# Antibody variants against an Hfq-related domain-containing protein

The target was an Hfq-related domain-containing protein from Synechococcales.

Target sequence: METSNLDSSLPGVRLLQNWVRQRTPLRVRFPGGEQIEGCLDWQDPEFLALRPANAQQPVLIRRSALETIQPLD

Starting Fv, numbered sequentially along each chain: VH: QVQLVQSGAEVKKPGASVKVSCKASGYTFTSSVINWMRQAPGQGLEWMGWIDPEDGDTTYADKFQGRVTFTLDTSISTAYMELSRLRSDDTAVYYCARLRITLYGPEKYWGQGTLVTVSS VL: DVVMTQSPLSLPVTLGQPASISCRSSQSLLELAAINPLHWYLQKPGQSPQLLIYLTSNRASGVPDRFSGSGSGTDFTLKISRVEAEDVGVYYCMQALETPATFGQGTKLEIK

The two are predicted to dock like this:
Amino acid sequence: METSNLDSSLPGVRLLQNWVRQRTPLRVRFPGGEQIEGCLDWQDPEFLALRPANAQQPVLIRRSALETIQPLD
Amino acid sequence: QVQLVQSGAEVKKPGASVKVSCKASGYTFTSSVINWMRQAPGQGLEWMGWIDPEDGDTTYADKFQGRVTFTLDTSISTAYMELSRLRSDDTAVYYCARLRITLYGPEKYWGQGTLVTVSS
Amino acid sequence: DVVMTQSPLSLPVTLGQPASISCRSSQSLLELAAINPLHWYLQKPGQSPQLLIYLTSNRASGVPDRFSGSGSGTDFTLKISRVEAEDVGVYYCMQALETPATFGQGTKLEIK
Repeated sequence: METSNLDSSLPGVRLLQNWVRQRTPLRVRFPGGEQIEGCLDWQDPEFLALRPANAQQPVLIRRSALETIQPLD
Repeated sequence: QVQLVQSGAEVKKPGASVKVSCKASGYTFTSSVINWMRQAPGQGLEWMGWIDPEDGDTTYADKFQGRVTFTLDTSISTAYMELSRLRSDDTAVYYCARLRITLYGPEKYWGQGTLVTVSS
Repeated sequence: DVVMTQSPLSLPVTLGQPASISCRSSQSLLELAAINPLHWYLQKPGQSPQLLIYLTSNRASGVPDRFSGSGSGTDFTLKISRVEAEDVGVYYCMQALETPATFGQGTKLEIK
């Protein structure tokens, strides 16, 4: 069984973890043009758990599937 | 309320170009990509690509690469789609759309459509 | 390209009866992105498409609860528990994860 850990030496991982802690609203964009806004509940090496407003559960997004992620103003 | 208002119908000859405008109101223009779709008479919807008003980044569907150009005028919150070297099979209703799931729910709004007719 | 295949393409229904529309993607949306961002639109005659269901199963604002969506991976379903006259039009499923974004061919619902 393989296990993987979040590599906190990576600046992207640290930035995303700060956004999790601060409940920073984010916008995720996919290559096909889908855009989803929400707060990041958690992250791991493969997934981001993004919670849109009014959602009872987060949506999981593969880190490799998105084009951009950025904070909302 | 969010509105996307498109320019009026156009009739073009094969080989010409057409430029369709899409004026946005009711939201911050730079907060959402603008998608372009078309629908030939009696047919389904076809995606052409998108432009991001925040940074001007574009993606074009391969089928239209080299013939379509998306541009912006952010001072008037307007996006443009220009399709060149028109053929008769480019006859369609062209739509701009904002396709986003926001913090407050889905905001998937379409313009009213612009009929472009290409005929000799 | 992710090809979205709808069935049936024509759906005549008696008022008050249920209706069901299938959408199948050529690649698993779950495998692509770990979510199922499959959306359903209704295009009423002479109108632009309007959102019915987003993210597989969430009704858009103002959409009656007789509409429901389900599915995962490659197989998705839109159901109407009791068809009303205002439901006439063409239904499209859509994905926008991968370029090109793609729609199903459409299902024309008619009252027979």

All structures and outcomes described here were computed, and none rests on a measured affinity.

1. Heavy-chain V33L enlarged a CDR-H1 valine that lay against target Arg29 and Gln35. Predicted binding was essentially unchanged, and the starting design remained the incumbent. Leucine also reached target Gly33, but heavy-chain Ser32 lost its hydrogen bond to target Gln35, perhaps an even trade.

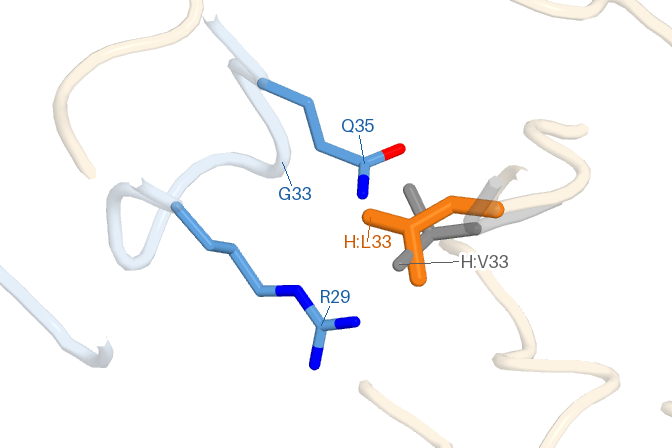
Heavy-chain V33L, with the old side chain gray, the new one orange, and target Arg29, Gly33 and Gln35 blue. Only one of the repeated predictions is pictured each time, with dashes for its possible hydrogen bonds; the text follows the consensus of the predictions, so the two can differ.

2. Heavy-chain L99D replaced a CDR-H3 leucine that grazed target Gly33 and Gln35. It was predicted to destabilize the complex severely. The mutant could not be placed reliably; a partly buried carboxylate near target Glu34 may have been responsible.

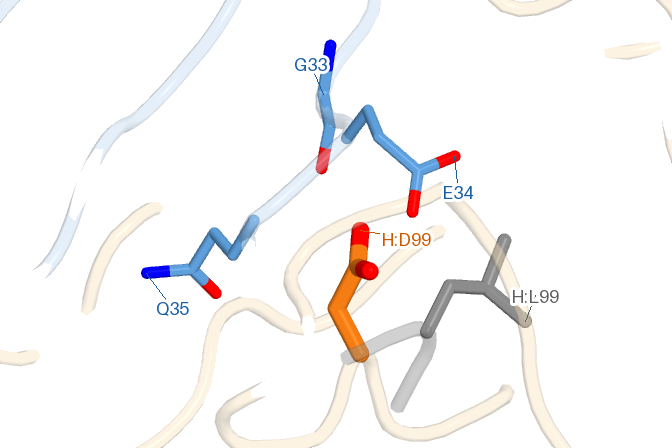
Heavy-chain L99D, laid onto the incumbent's pose, with target Gly33, Glu34 and Gln35.

3. Light-chain A33Y+L97F+E98L+T99S altered CDR-L1 and CDR-L3. Ala33 had a backbone hydrogen bond to target Arg62, Leu97 met target Phe30 and Gly32, and Glu98 and Thr99 skirted the target's Pro31–Gly32 loop. The set was computed to be favorable and became the incumbent. Phe97 additionally reached target Glu34, Ile36 and Val59, Ser99 settled against target Pro31, and heavy-chain Asn35 and Trp47 engaged target Gly33 and Gly32, respectively, although Tyr33 lost the backbone bond. Fuller hydrophobic packing plausibly helped, but no replacement was isolated.

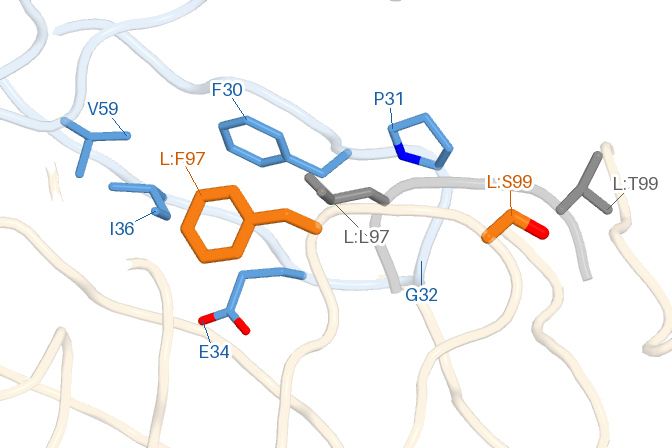
Light-chain L97F+T99S with target Phe30, Pro31, Gly32, Glu34, Ile36 and Val59.

4. Heavy-chain N35S shortened the CDR-H1 asparagine hydrogen-bonded to the backbone of target Gly33. The replacement was computed to be neutral and was not kept. Serine made no lasting contact, suggesting that this bond was dispensable.

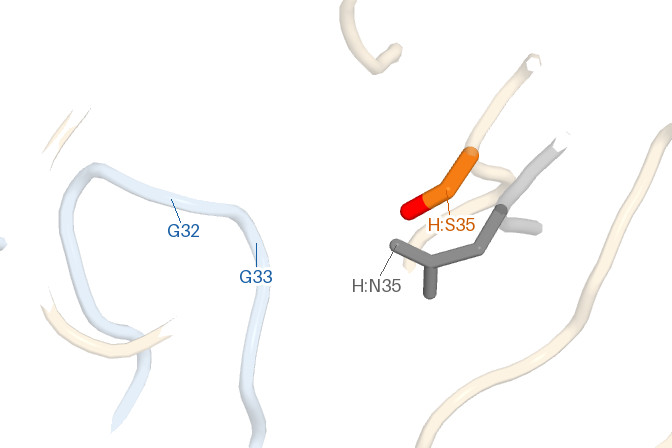
Heavy-chain N35S beside target Gly32 and Gly33.

5. Heavy-chain E54D trimmed a CDR-H2 glutamate salt-bridged to target Arg27. Predicted binding hardly moved, so the incumbent stayed. Aspartate only brushed target Arg27 and Gln70, so the bridge probably contributed little here.

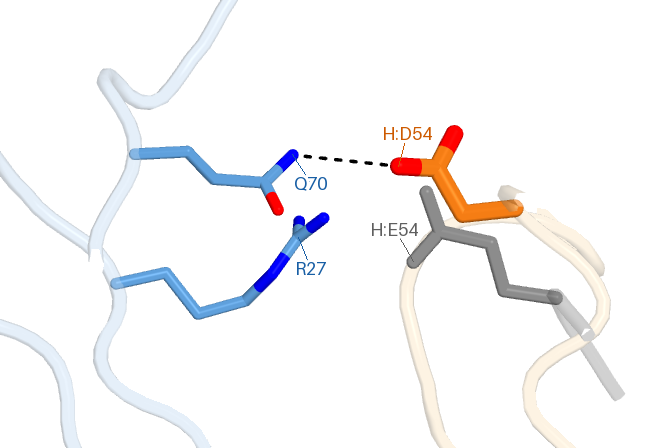
Heavy-chain E54D beside target Arg27 and Gln70.

6. Heavy-chain D52K+E54I removed two CDR-H2 acids, paired respectively with target Arg29 and Arg27. This was predicted to impair binding greatly, and no dependable pose emerged. A lysine and a hydrophobic residue presumably suited the two arginines poorly, adding repulsion where there had been attraction.

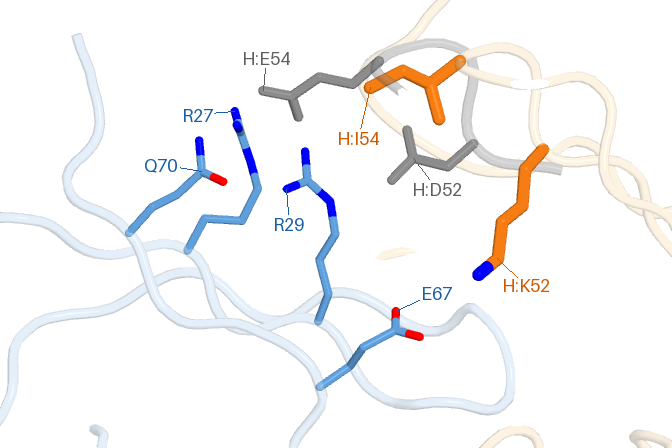
Heavy-chain D52K+E54I with target Arg27, Arg29, Glu67 and Gln70.

7. Heavy-chain E54I+I101L came with light-chain Y33R+Y54F. Heavy-chain Glu54 paired with target Arg27, and Ile101 made backbone bonds with target Gln35 and Glu37; light-chain Tyr33 grazed target Leu60, while framework Tyr54 had no persistent partner. The combination was computed to be unfavorable. Leu101 preserved the backbone bonds and Arg33 found target Glu46 and Phe47, but the Arg27 bridge disappeared, as did the bond from heavy-chain Leu103 to target Glu37. These losses may together have outweighed the gains.

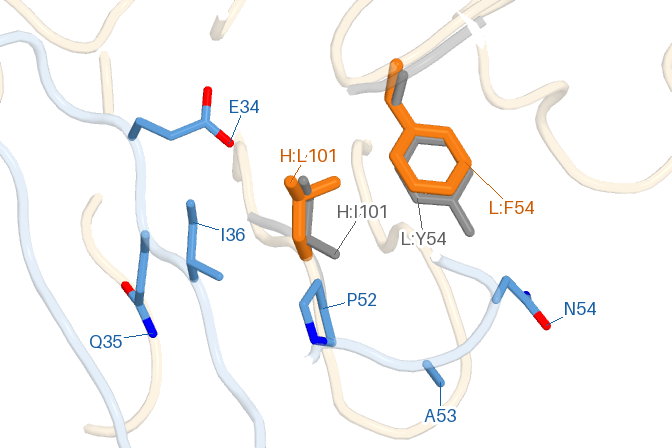
Heavy-chain I101L and light-chain Y54F with target Glu34 to Ile36 and Pro52 to Asn54.

8. Heavy-chain V33T accompanied light-chain A96Y. The valine rested against target Arg29 and Gln35, and the CDR-L3 alanine bonded backbone to backbone with target Gly33 and Glu34. The pair was predicted to destabilize the complex greatly. No trustworthy pose resulted, though a tyrosine may simply have been too bulky for so close an approach.

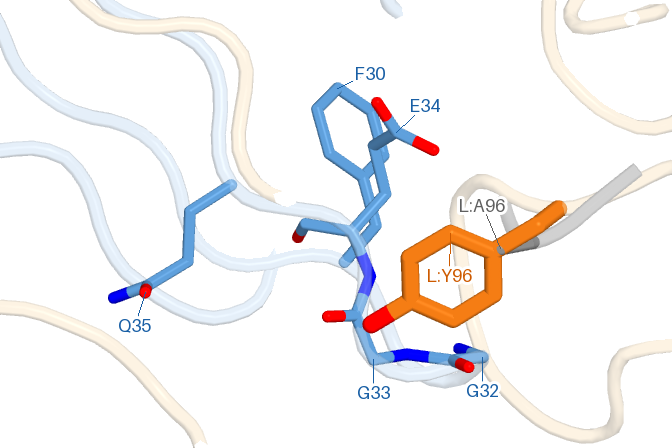
Light-chain A96Y, laid onto the incumbent's pose, with target Phe30 and Gly32 to Gln35.

9. Heavy-chain K108H exchanged a CDR-H3 lysine salt-bridged to target Glu34. Predicted to improve binding, this mutant became the incumbent. Histidine hydrogen-bonded to the same glutamate, against which heavy-chain Leu99 and Ile101 now packed in place of light-chain His39. Light-chain Glu31 also gained a backbone bond to target Arg62. The more compact side chain may have let CDR-H3 close around the acid.

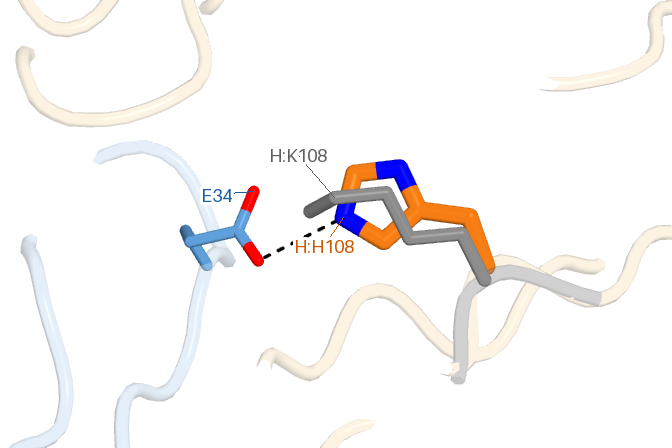
Heavy-chain K108H beside target Glu34.

10. Heavy-chain L103Y was paired with light-chain S99D. The CDR-H3 leucine nestled among target Glu37, Gly38, Ala53 and Leu72, and the serine touched target Pro31. The mutant was computed to be strongly unfavorable. Tyrosine reached target Cys39 but gave up packing with Glu37 and Leu72, while aspartate stayed against the proline. Either poorer hydrophobic fit or the cost of desolvating the new charge could explain the result.

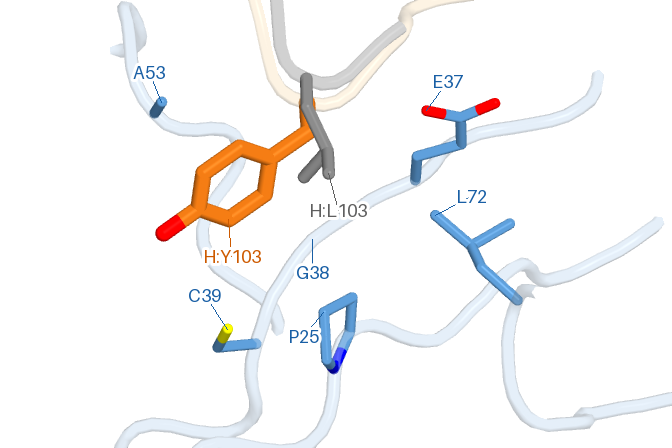
Heavy-chain L103Y with target Pro25, Glu37, Gly38, Cys39, Ala53 and Leu72.

11. Light-chain L98F enlarged a CDR-L3 leucine at the fringe of target Pro31 and Gly32. Predicted binding stayed level, and the incumbent was retained. The ring made the same glancing contacts, apparently adding little buried surface.

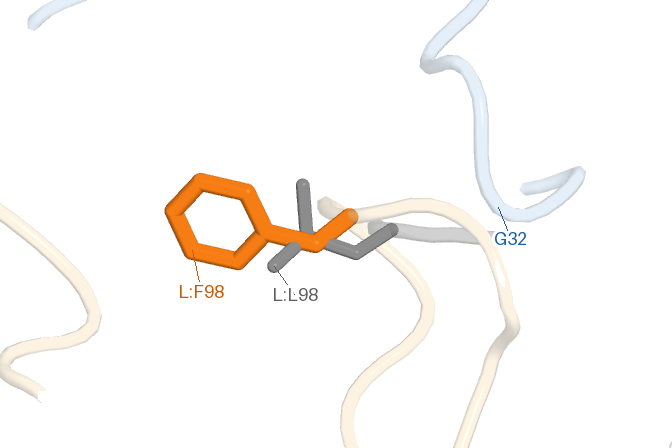
Light-chain L98F beside target Gly32.

12. Heavy-chain E54D was combined with light-chain Y33A. In the incumbent, the glutamate engaged target Arg27 and Gln70, and the tyrosine leaned on target Phe30 and Ile61. The pair was predicted to stabilize the complex and was carried forward. Aspartate kept the salt bridge, while light-chain Ala33 and Leu30 made backbone bonds to target Arg62, and light-chain Ile35 took over from Ala34 in bonding to target Leu60. Since E54D alone had been neutral in an earlier background, a better seated CDR-L1 seemed the likelier cause.

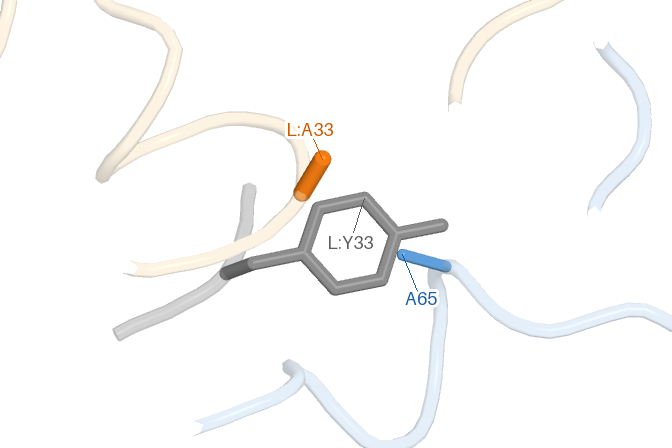
Light-chain Y33A near target Ala65, with the earlier binder laid onto the mutant's pose.

13. Light-chain L30Q+A33E+A96R+F97W changed Leu30 and Ala33, both bonded to target Arg62, along with Ala96, against target Gly33 and Glu34, and Phe97, against target Phe30 and Ile36. It was predicted to impair binding severely. Arg96 formed a salt bridge with target Glu34, but both Arg62 bonds vanished, Trp97 lacked the backbone bond to target Gly32, and heavy-chain Asn35 and Trp47 lost their bonds to the target's glycine pair. The larger side chains may have crowded that turn.

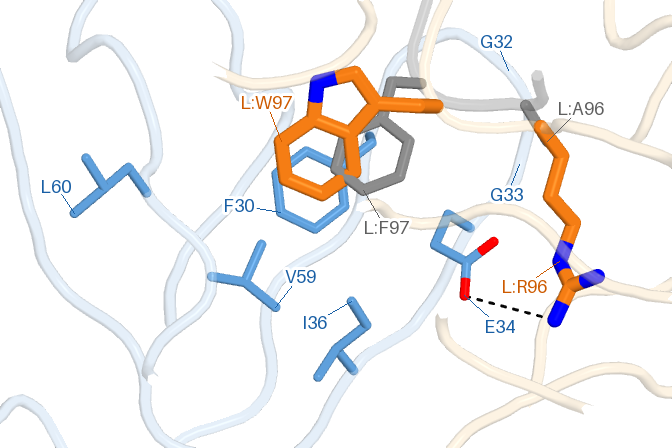
Light-chain A96R+F97W with target Phe30, Gly32 to Glu34, Ile36, Val59 and Leu60.

14. Heavy-chain D54E came with light-chain L38G. The aspartate paired with target Arg27, whereas the CDR-L1 leucine had no regular contact with the target. Together they were computed to be unfavorable. Glutamate kept the bridge and added a hydrogen bond to target Gln70, while heavy-chain Arg100 lost one to target Gln35. These contacts explained little; glycine may have loosened the support beneath CDR-L1.

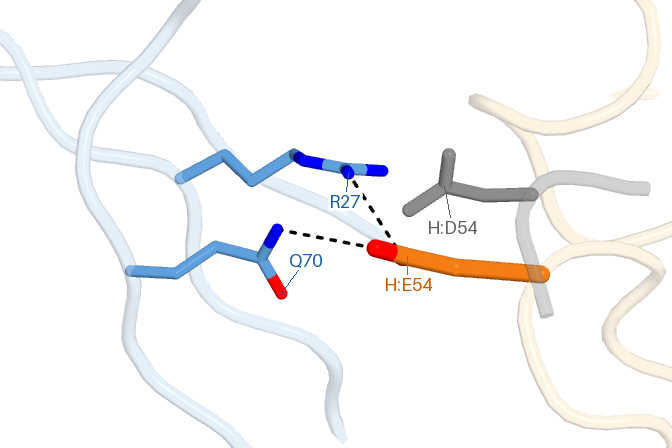
Heavy-chain D54E beside target Arg27 and Gln70.

15. Heavy-chain W50E+D54T joined light-chain E31S+H39D. Heavy-chain Trp50 covered target Arg29, Gly33 and Glu67 and bonded to Pro31, and Asp54 paired with target Arg27; light-chain Glu31 and His39 bonded to target Arg62 and Glu34, respectively. The set was predicted to destabilize the complex greatly, leaving no credible pose. Losing the indole while placing acids near target Glu67 and Glu34 was a plausible cause.

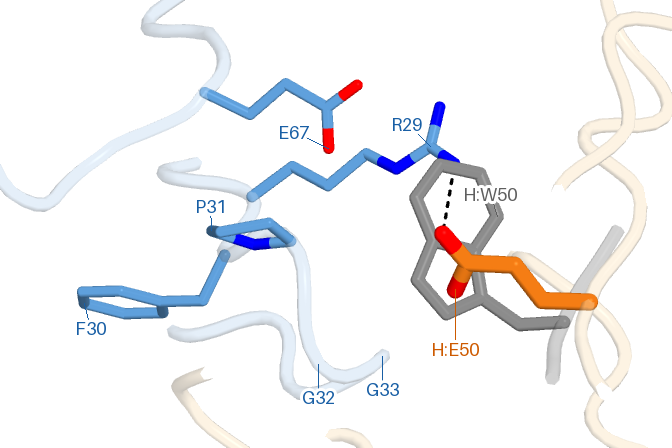
Heavy-chain W50E with target Arg29 to Gly33 and Glu67.

16. Heavy-chain S32L accompanied light-chain A96Q. The CDR-H1 serine skimmed target Gln35, and the alanine held the backbone of target Gly33 and Glu34. The mutant was computed to be strongly unfavorable. Leucine found no stable partner. Glutamine bonded to target Gly32 but lost the Gly33 backbone bond, and heavy-chain Asn35 and Trp47 lost their bonds to these glycines. The resemblance to mutant 13 again suggested crowding at light-chain position 96.

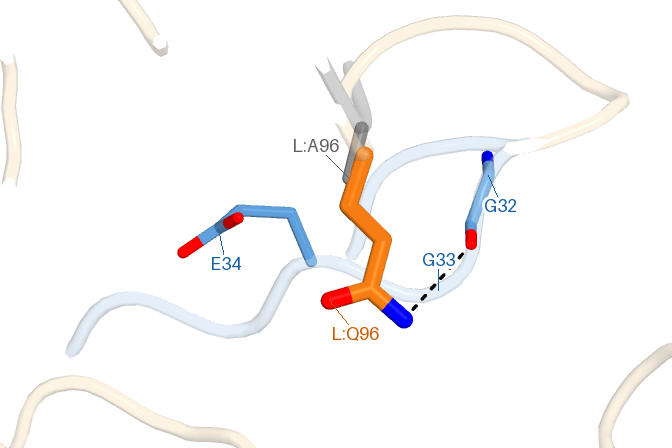
Light-chain A96Q with target Gly32, Gly33 and Glu34.

The best design overall was mutant 12, which carried heavy-chain E54D+K108H and light-chain L97F+E98L+T99S relative to the start. Together these were predicted to improve binding greatly, with moderate confidence in the modelled interface.

Final Fv: VH: QVQLVQSGAEVKKPGASVKVSCKASGYTFTSSVINWMRQAPGQGLEWMGWIDPDDGDTTYADKFQGRVTFTLDTSISTAYMELSRLRSDDTAVYYCARLRITLYGPEHYWGQGTLVTVSS VL: DVVMTQSPLSLPVTLGQPASISCRSSQSLLELAAINPLHWYLQKPGQSPQLLIYLTSNRASGVPDRFSGSGSGTDFTLKISRVEAEDVGVYYCMQAFLSPATFGQGTKLEIK

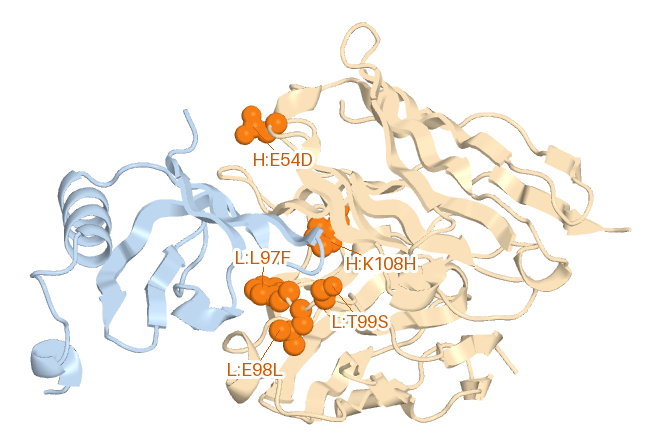
The final complex, with the target pale blue, the binder pale orange and side chains that differ from the start as orange spheres.

The predictions favored a binder that closely followed the target's backbone from Pro31 to Glu37. Around the glycine turn, that meant a small light-chain Ala96, an aromatic light-chain Phe97 against target Phe30 and Ile36, and heavy-chain Trp47 and Trp50. Along the strand, it meant aliphatic heavy-chain Leu99, Ile101 and Leu103, with heavy-chain Arg100 pairing with target Glu37. Target Glu34 took hydrogen bonds from light-chain His39 and heavy-chain His108, the latter being the only replacement computed to be favorable on its own. Acids at heavy-chain positions 52 and 54 suited target Arg29 and Arg27, and a small light-chain Ala33 appeared to suit backbone bonding with target Arg62.

The predictions disfavored aspartate at heavy-chain position 99. They also went against bulk at light-chain position 96, loss of the heavy-chain CDR-H2 acids or Trp50, tyrosine at heavy-chain position 103, glycine at light-chain position 38, and acids at light-chain positions 39 and 99, although each of these was seen only alongside other replacements.